The target is the endoribonuclease YbeY: MKIILDNRQDDRDISEDLLKKIEKVIVACLEHEGYSDDYEVSLSFVTNDEIKGLNRDYRNIDKVTDVLSFPMLSDEDFDIEYEEYSLGDIVISIDKAEQQAIEYNHSFEREICFLVCHSMFHLLGYDHIQEDEAKAMHVKEKYVLDSLGITRGQKYEQERI

The starting design is a minibinder of 72 residues: MRRVLPRILREAERQVEERGISPENIPPLDLHLPFYRLQMEAARGLSPEEFERELRAAAEELARKAEEKARQ

The predicted pose of the binder on its target:
């Protein structure tokens, strides 16, 4: 498993312990879906301003968001042995993640791990446009995070489950 | 269709190398973004010739941006 980190912000230090948890989350998502760990993922930490620009340019939504996921592979590509396949790019606003951690009453580290988990399932081809797709995706996310002992605050469970 | 993506990325890397910039020194997001934009535009229905022209333009834009970053 190869994670290419690009930290573009100075507002918050990203600890080595958090980076280790992020890797465990990514690997657990791949294992949950029956994939090897022979993939690459790009992970960028940015500000609200930068992610707003990306959201505008690539989603036509001129608003801050917490995460953007750019999948590179289709379902057909995952069964092909191709050395150093990139799954795509995950872009997280540190500013928004900090705000959401406070709002949902859980740690910053827990919020980052959730956003990474959520984004990984998008990179693996899942979506939440319809309600049953969203429920299925949330079940997968909960399973992975629970398996790693990454707990949620009470407010978060009420609002995001 | 998705197997075209590695060819598109390799062409972008080639264009950057022609300008004397190592693609390994470009953050993956920056390398990939023109490519994601091309996918958006191709969804509007491009001929093969139009697609190849847009691919080359995206690779050239990437190389230009990489040159600007290298000078900062």
């Amino acid at each position: 498993m190869k994670i290419i980190l690009d930290n573009r912000q100075d507002d918050r230090d990203i600890s080595e312990d958090l980076l280790k948890k992020i890797e465990k989350v990514i690997v657990a998502c791949l294992e949950h879906e029956g994939y090897s760990d022979d993939y690459e993922v790009s992970l960028s930490f940015v500000t609200n301003d930068e992610i707003k620009g990306l959201n505008r340019d690539y989603r036509n939504i001129d608003k801050v968001t917490d995460v953007l996921s750019f999948p590179m592979l289709s379902d057909e590509d995952f069964d092909i042995e191709y050395e150093e396949y990139s799954l795509g790019d995950i872009v997280i606003s540190i500013d928004k993640a900090e705000q959401q951690a406070i709002e949902y009453n859980h740690s910053f580290e827990r919020e980052i791990c959730f956003l990474v988990c959520h984004s990984m399932f998008h990179l693996l081809g899942y979506d939440h446009i319809q309600e049953d797709e969203a429920k299925a995706m949330h079940v997968k996310e909960k399973y992975v995070l629970d398996s790693l002992g990454i707990t949620r605050g009470q407010k978060y469970e009420q609002e995001r489950i | 269709m998705r197997r075209v993506l590695p060819r598109i990325l390799r062409e972008a890397e080639r264009q950057v190398e022609e300008r004397g910039i190592s693609p390994e020194n470009i953050p993956p997001l920056d390398l990939h973004l023109p490519f994601y934009r091309l996918q958006m535009e191709a969804a509007r229905g491009l001929s093969p010739e139009e697609f190849e022209r847009e691919l080359r333009a995206a690779a050239e834009e990437l190389a230009r941006k990489a040159e600007e970053k290298a000078r900062q």

The site on YbeY combines strand residues, including I4, D6, S42, F70, D89 and V91, with L54 and Y58 from a helix and R8 and M72 from loops. The binder meets it mainly with its second helix. Binder P28 lies against target I4 and S42, L29 rests on target D89 and V91, and D30 forms a salt bridge with target R8. Binder H32 and Y36 both touch target M72 and hydrogen bond to D89, while binder L33, R37 and M40 gather around target Y58. All structures and binding outcomes described here come from computation rather than measurement.

Each step makes a substitution in the binder and compares the result with the reference, meaning the best design so far. Initially, this is the starting design.

Step 1 makes P28V, and predicted binding is about the same. In the second helix, valine covers target I4 and S42 much as proline does, although neighbouring binder P27 loses its contact with target D6. Both side chains are compact and nonpolar, which may explain the even exchange. Proline stays in the reference.

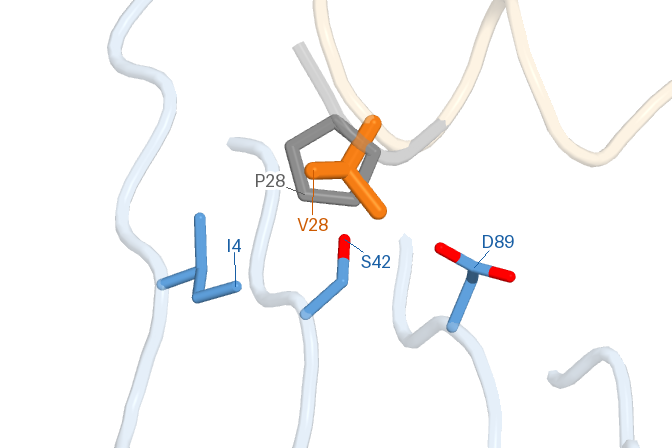
P28V beside target I4, S42 and D89, with the old side chain in gray, the new one in orange and target residues in blue. The close-ups each come from a single predicted structure, whose polar contacts are dashed; the text counts only contacts that most of the models share.

Step 2, P28A, leaves predicted affinity essentially unchanged. The smaller alanine only grazes target I4, S42 and D89, and binder P27 again parts from target D6. This design appears to tolerate looser packing at position 28, but gains nothing from it.

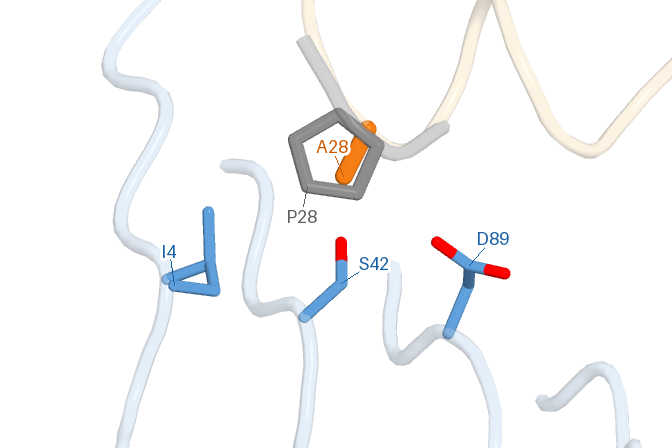
P28A with target I4, S42 and D89.

In step 3, R2Q makes no appreciable difference to predicted binding. Neither arginine nor glutamine holds a steady contact with the target from this position in the first helix, so removing the positive charge has no evident interaction to disturb.

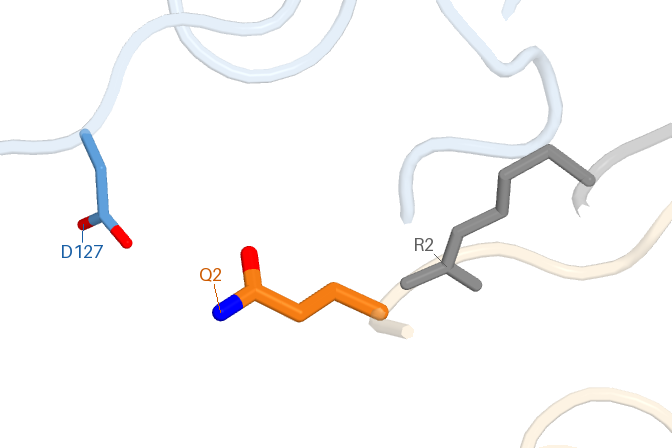
R2Q and target D127, with the old binder superimposed on the new pose.

Step 4 introduces P34A, and predicted binding is stronger. Proline, in the second helix, only brushes target Y58, and alanine has no lasting contact, but the binder shifts on the target. Binder H32 gains a hydrogen bond to target Y82, and binder P6 meets target D79. Against these gains, binder D30 approaches the like charge of target D6, binder P27 and L33 leave target D6 and L54 respectively, and binder Y36 loses its hydrogen bond to the backbone of target F70.

The benefit is probably indirect. Proline lacks the amide hydrogen needed for regular hydrogen bonding within a helix, so alanine may let this helix settle into a more suitable shape. The P34A design becomes the reference.

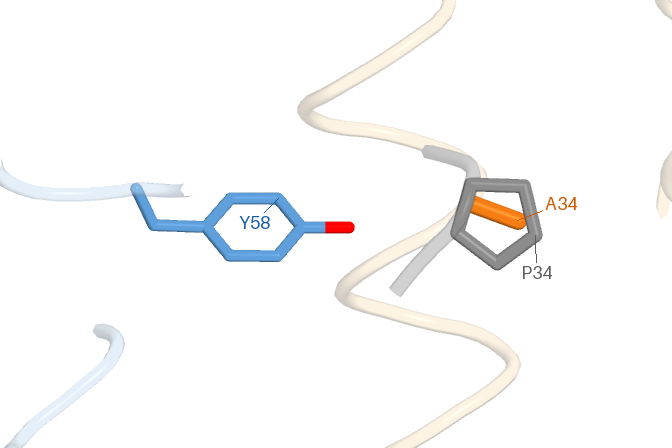
P34A with target Y58.

Step 5 makes P6G, with little change in predicted affinity. Glycine gives up the contact that proline makes from the first helix to target D79. That contact, acquired in step 4, therefore seems to contribute little.

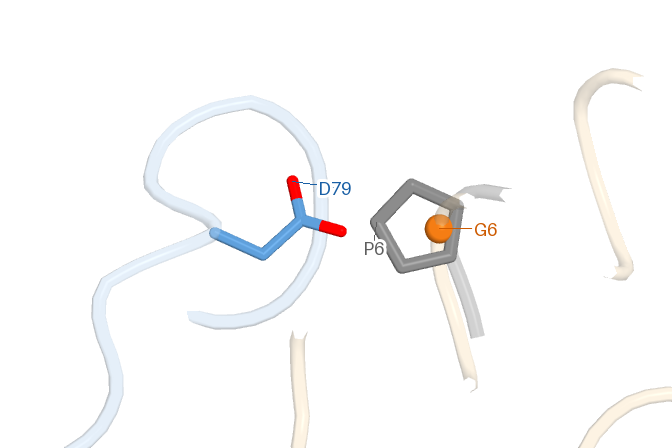
P6G with target D79.

With L33I in step 6, predicted binding is weaker. Leucine lies against target Y58 and F70, and its backbone hydrogen bonds to Y58. Isoleucine keeps only the packing against Y58. Elsewhere, binder P6 leaves target D79, H32 loses its hydrogen bond to target Y82, and Y36 leaves target Y58. Isoleucine has the same atoms as leucine but branches nearer the backbone, a shape that seems less able to span these aromatic rings.

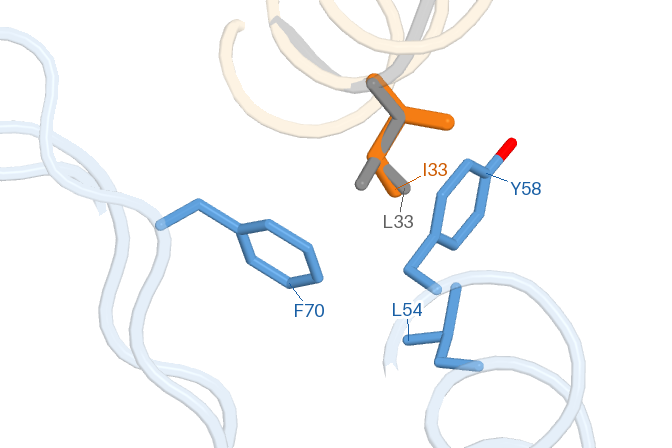
L33I with target L54, Y58 and F70.

Step 7 makes H32G, and predicted affinity is far lower. From the second helix, histidine touches target M72, Y82 and D89 and hydrogen bonds to Y82 and D89, whereas glycine scarcely reaches D89. The binder shifts, so that its P28 and L29 trade contacts with target S42 and D89 for others around D6 and R8. The likely cost is the loss of a side chain that both fills space and satisfies polar partners. Glycine may also destabilize the helix.

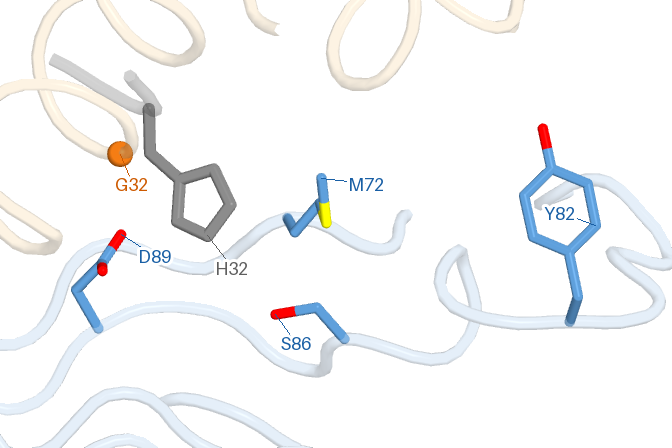
H32G with target M72, Y82, S86 and D89.

Step 8, P27M, gives higher predicted affinity. In the loop just before the second helix, proline makes only glancing contact with target D6 and R8. The longer, more flexible methionine settles against D6, and this added packing plausibly accounts for the gain, even though binder P6 loses touch with target D79. The reference now carries P27M+P34A.

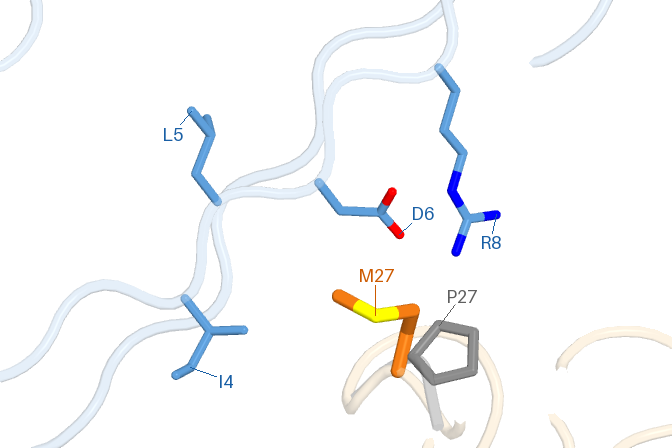
P27M with target I4, L5, D6 and R8.

In step 9, P6A leaves predicted binding much as it is. Position 6 now has no persistent target contact with either proline or alanine. Nearby binder L5 comes to rest on target M72, without an evident benefit, and the substitution is not kept.

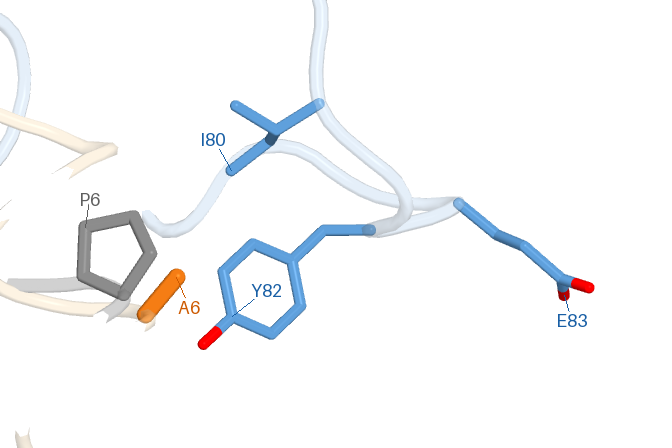
P6A with target I80, Y82 and E83.

Step 10 introduces Y36D, and predicted binding is much weaker. Tyrosine reaches from the second helix across target Y58, F70 and M72 and donates a hydrogen bond to the backbone of target P71. Aspartate reaches only Y58, and binder F35 also loses target M72. New contacts from binder P6, L9 and L29 do not compensate. A short, charged side chain probably leaves this largely nonpolar patch poorly covered, while being costly to remove from water.

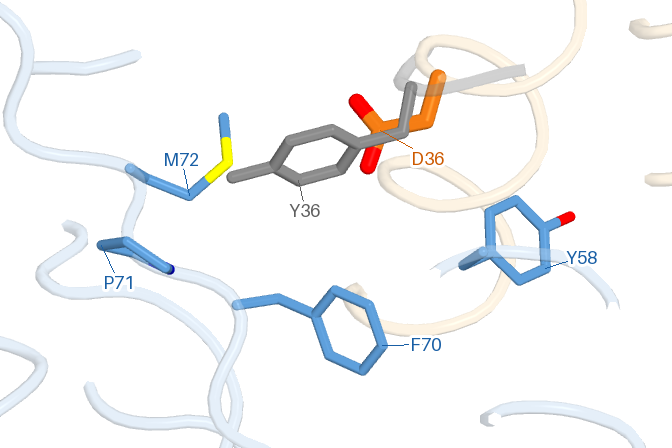
Y36D with target Y58, F70, P71 and M72.

After L5I in step 11, predicted affinity is about level with the reference. Leucine in the first helix lightly touches target M72, whereas isoleucine lies against target Y82. Binder L29 also gains target F70, and binder K69 forms a salt bridge with target D6. These additions bring no advantage, a reminder that a new contact in a model need not improve the design.

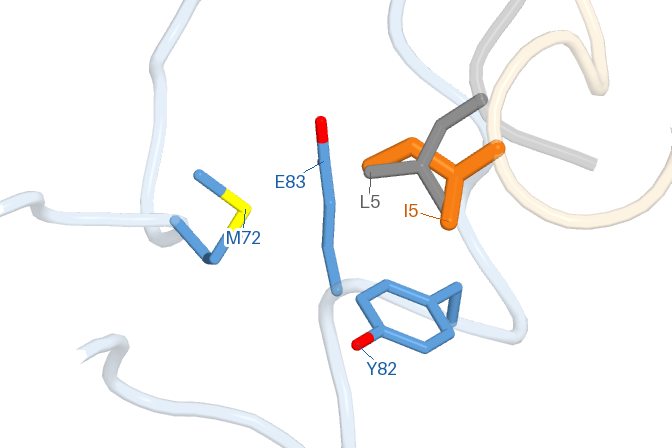
L5I with target M72, Y82 and E83.

Step 12 makes L33V, which lowers predicted affinity. Valine loses leucine's packing against target Y58 and F70, along with the backbone hydrogen bond to Y58, and merely skims target L54. Binder L29 picks up F70 without making up the loss. As in step 6, hydrophobicity alone seems insufficient: leucine's reach and shape appear to matter.

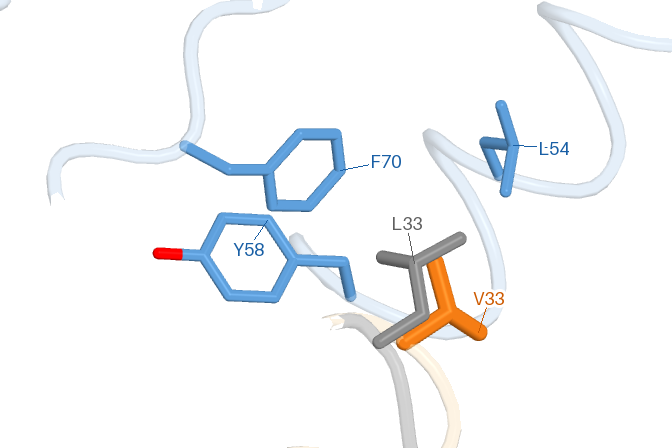
L33V with target L54, Y58 and F70.

In step 13, Y36N weakens predicted binding. Asparagine retains target Y58 but loses F70, M72 and the hydrogen bond to the P71 backbone. Binder L29 gains target F70 and binder K69 pairs with target D6, but the deficit remains. The penalty is smaller than with the similarly sized aspartate, suggesting that lost packing is one cost and negative charge an additional one.

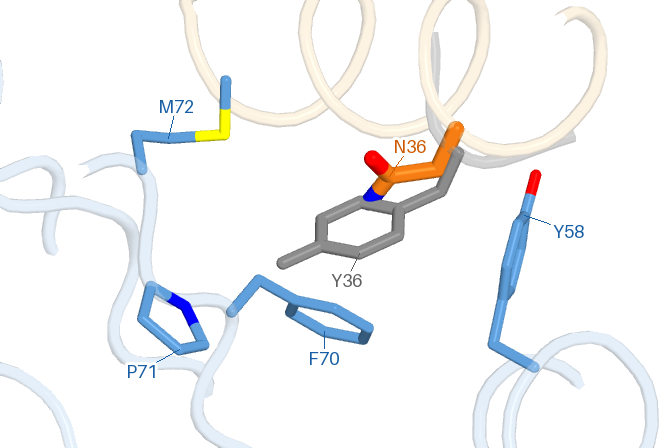
Y36N with target Y58, F70, P71 and M72.

Step 14, L29K, makes predicted binding far weaker. In the reference, leucine sits against target D89 and V91, with a hydrogen bond from its backbone to D89. The lysine variant cannot be placed reliably on the target, so its contacts cannot explain the result. One possibility is that a charge is poorly accommodated in the space leucine fills, despite the nearby aspartate.

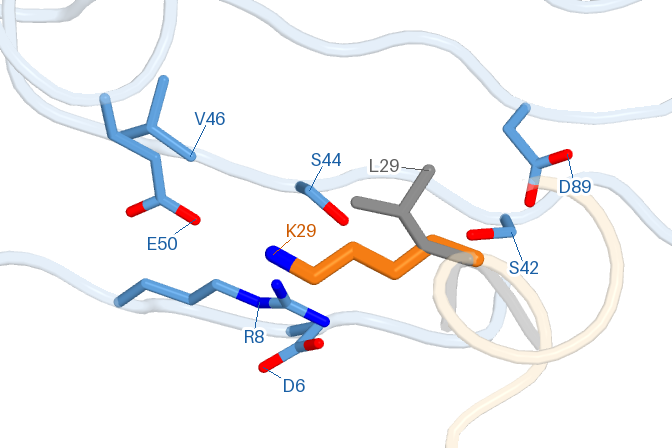
L29K superimposed on the earlier design's pose, with target residues including D6, R8, S42, S44 and D89.

Step 15 makes L29N, and predicted affinity is much lower. Asparagine preserves both the backbone hydrogen bond and the packing with target D89, but loses target V91. Together with the lysine result, this suggests that position 29 needs a hydrophobic side chain against V91, and that the backbone interaction is not enough.

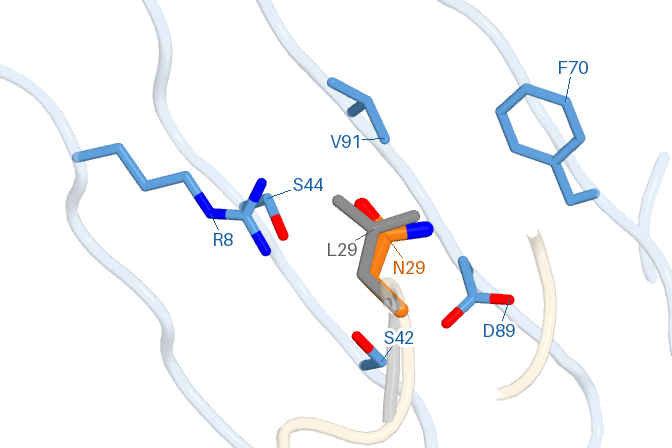
L29N with target R8, S42, S44, F70, D89 and V91.

With R37F in step 16, predicted binding is about the same. Arginine and phenylalanine each make only marginal contact with target Y58 from the second helix, so the new ring finds no substantial aromatic packing. The hydrogen bond between the backbone of binder L33 and target Y58 disappears at no evident net cost. Arginine is retained.

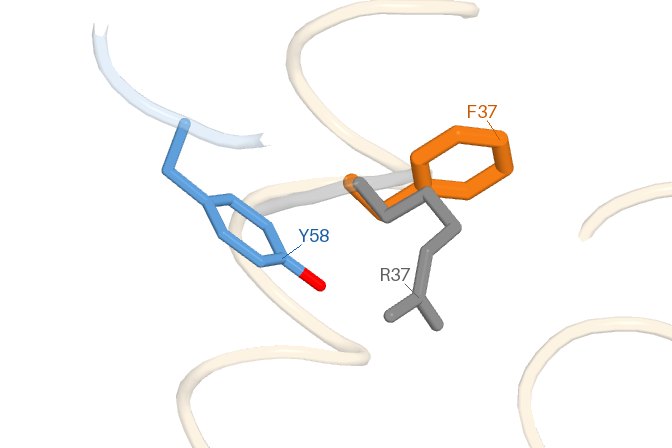
R37F with target Y58.

Step 17 makes L33I in the P27M+P34A reference, and predicted affinity is lower. Isoleucine again touches target Y58 while losing F70 and the backbone hydrogen bond. New contacts from binder L29 to target F70 and from binder K69 to target D6 do not rescue it. Since step 16 loses the same hydrogen bond without penalty, poorer side-chain fit is the likelier explanation.

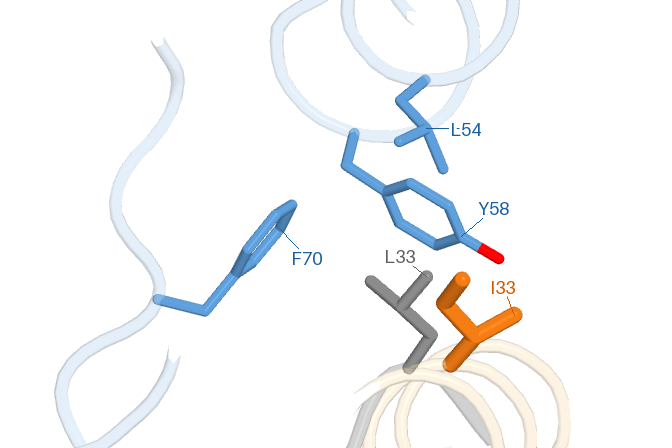
L33I with target L54, Y58 and F70.

Step 18, Y36M, leaves predicted affinity roughly unchanged. Methionine keeps target Y58 and F70 but gives up M72 and the hydrogen bond to P71. Binder F35 also leaves target M72, while binder L29 and H32 gain target F70 and binder L33 gains target L54. Comparison with aspartate and asparagine suggests that a sizeable nonpolar surface reaching F70 matters more than tyrosine's hydroxyl group. The reference keeps tyrosine.

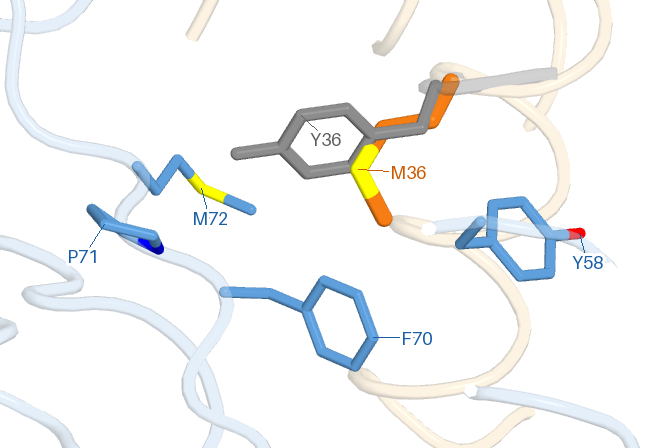
Y36M with target Y58, F70, P71 and M72.

Step 19 makes P28V in the P27M+P34A reference, and predicted binding is stronger. Here proline rests only on target I4, and valine covers both I4 and S42. In step 1, proline already touches both, leaving valine nothing to add, which may explain why the same substitution is neutral there. The value of a substitution can thus depend on those made before it. P28V is carried forward.

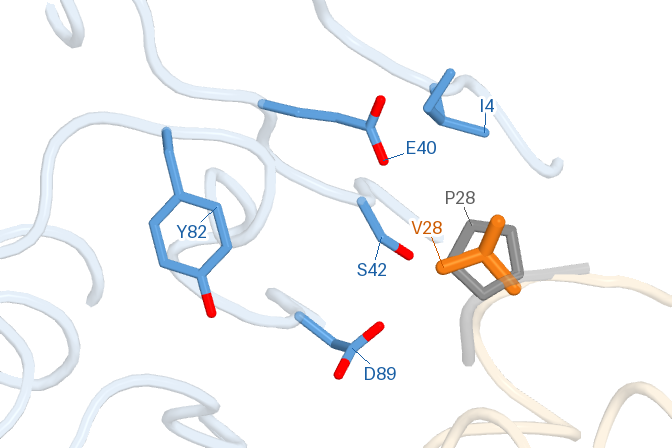
P28V with target I4, E40, S42, Y82 and D89.

The best design overall is P27M+V28 alongside A34, that is, the starting design with P27M+P28V+P34A. Its predicted binding is far stronger than at the start, and its interface is modelled with confidence. Its sequence is: MRRVLPRILREAERQVEERGISPENIMVLDLHLAFYRLQMEAARGLSPEEFERELRAAAEELARKAEEKARQ

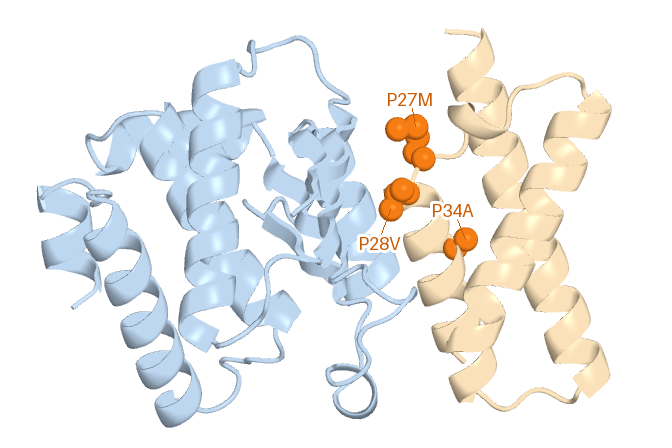
The final complex, with the target in pale blue, the binder in pale orange and the side chains that differ from the start as orange spheres.

Against YbeY, the predictions favor a helix whose positions 29, 32, 33 and 36 carry the interface. They favor leucine at 29 against target V91 and D89, histidine at 32 to touch target M72 and hydrogen bond to D89, and leucine at 33 to span target Y58 and F70. Position 36 calls for a large, mostly nonpolar side chain over the same aromatic patch, with tyrosine and methionine performing similarly.

Around this core, the predictions favor methionine at 27 against target D6, alanine in place of proline at 34 and, with those present, valine at 28 against target I4 and S42. The final model also pairs binder D30 with target R8 and binder M40 with target Y58, though no step tests these positions. The substitutions tried at binder positions 2, 5, 6 and 37 make little difference, even though R2 forms a salt bridge with target E84 and R37 a hydrogen bond with target Y58 in the final model. The changes to avoid, because they lower predicted affinity, are polar or charged residues at 29, glycine at 32, side chains branched next to the backbone at 33, and short polar residues, especially aspartate, at 36.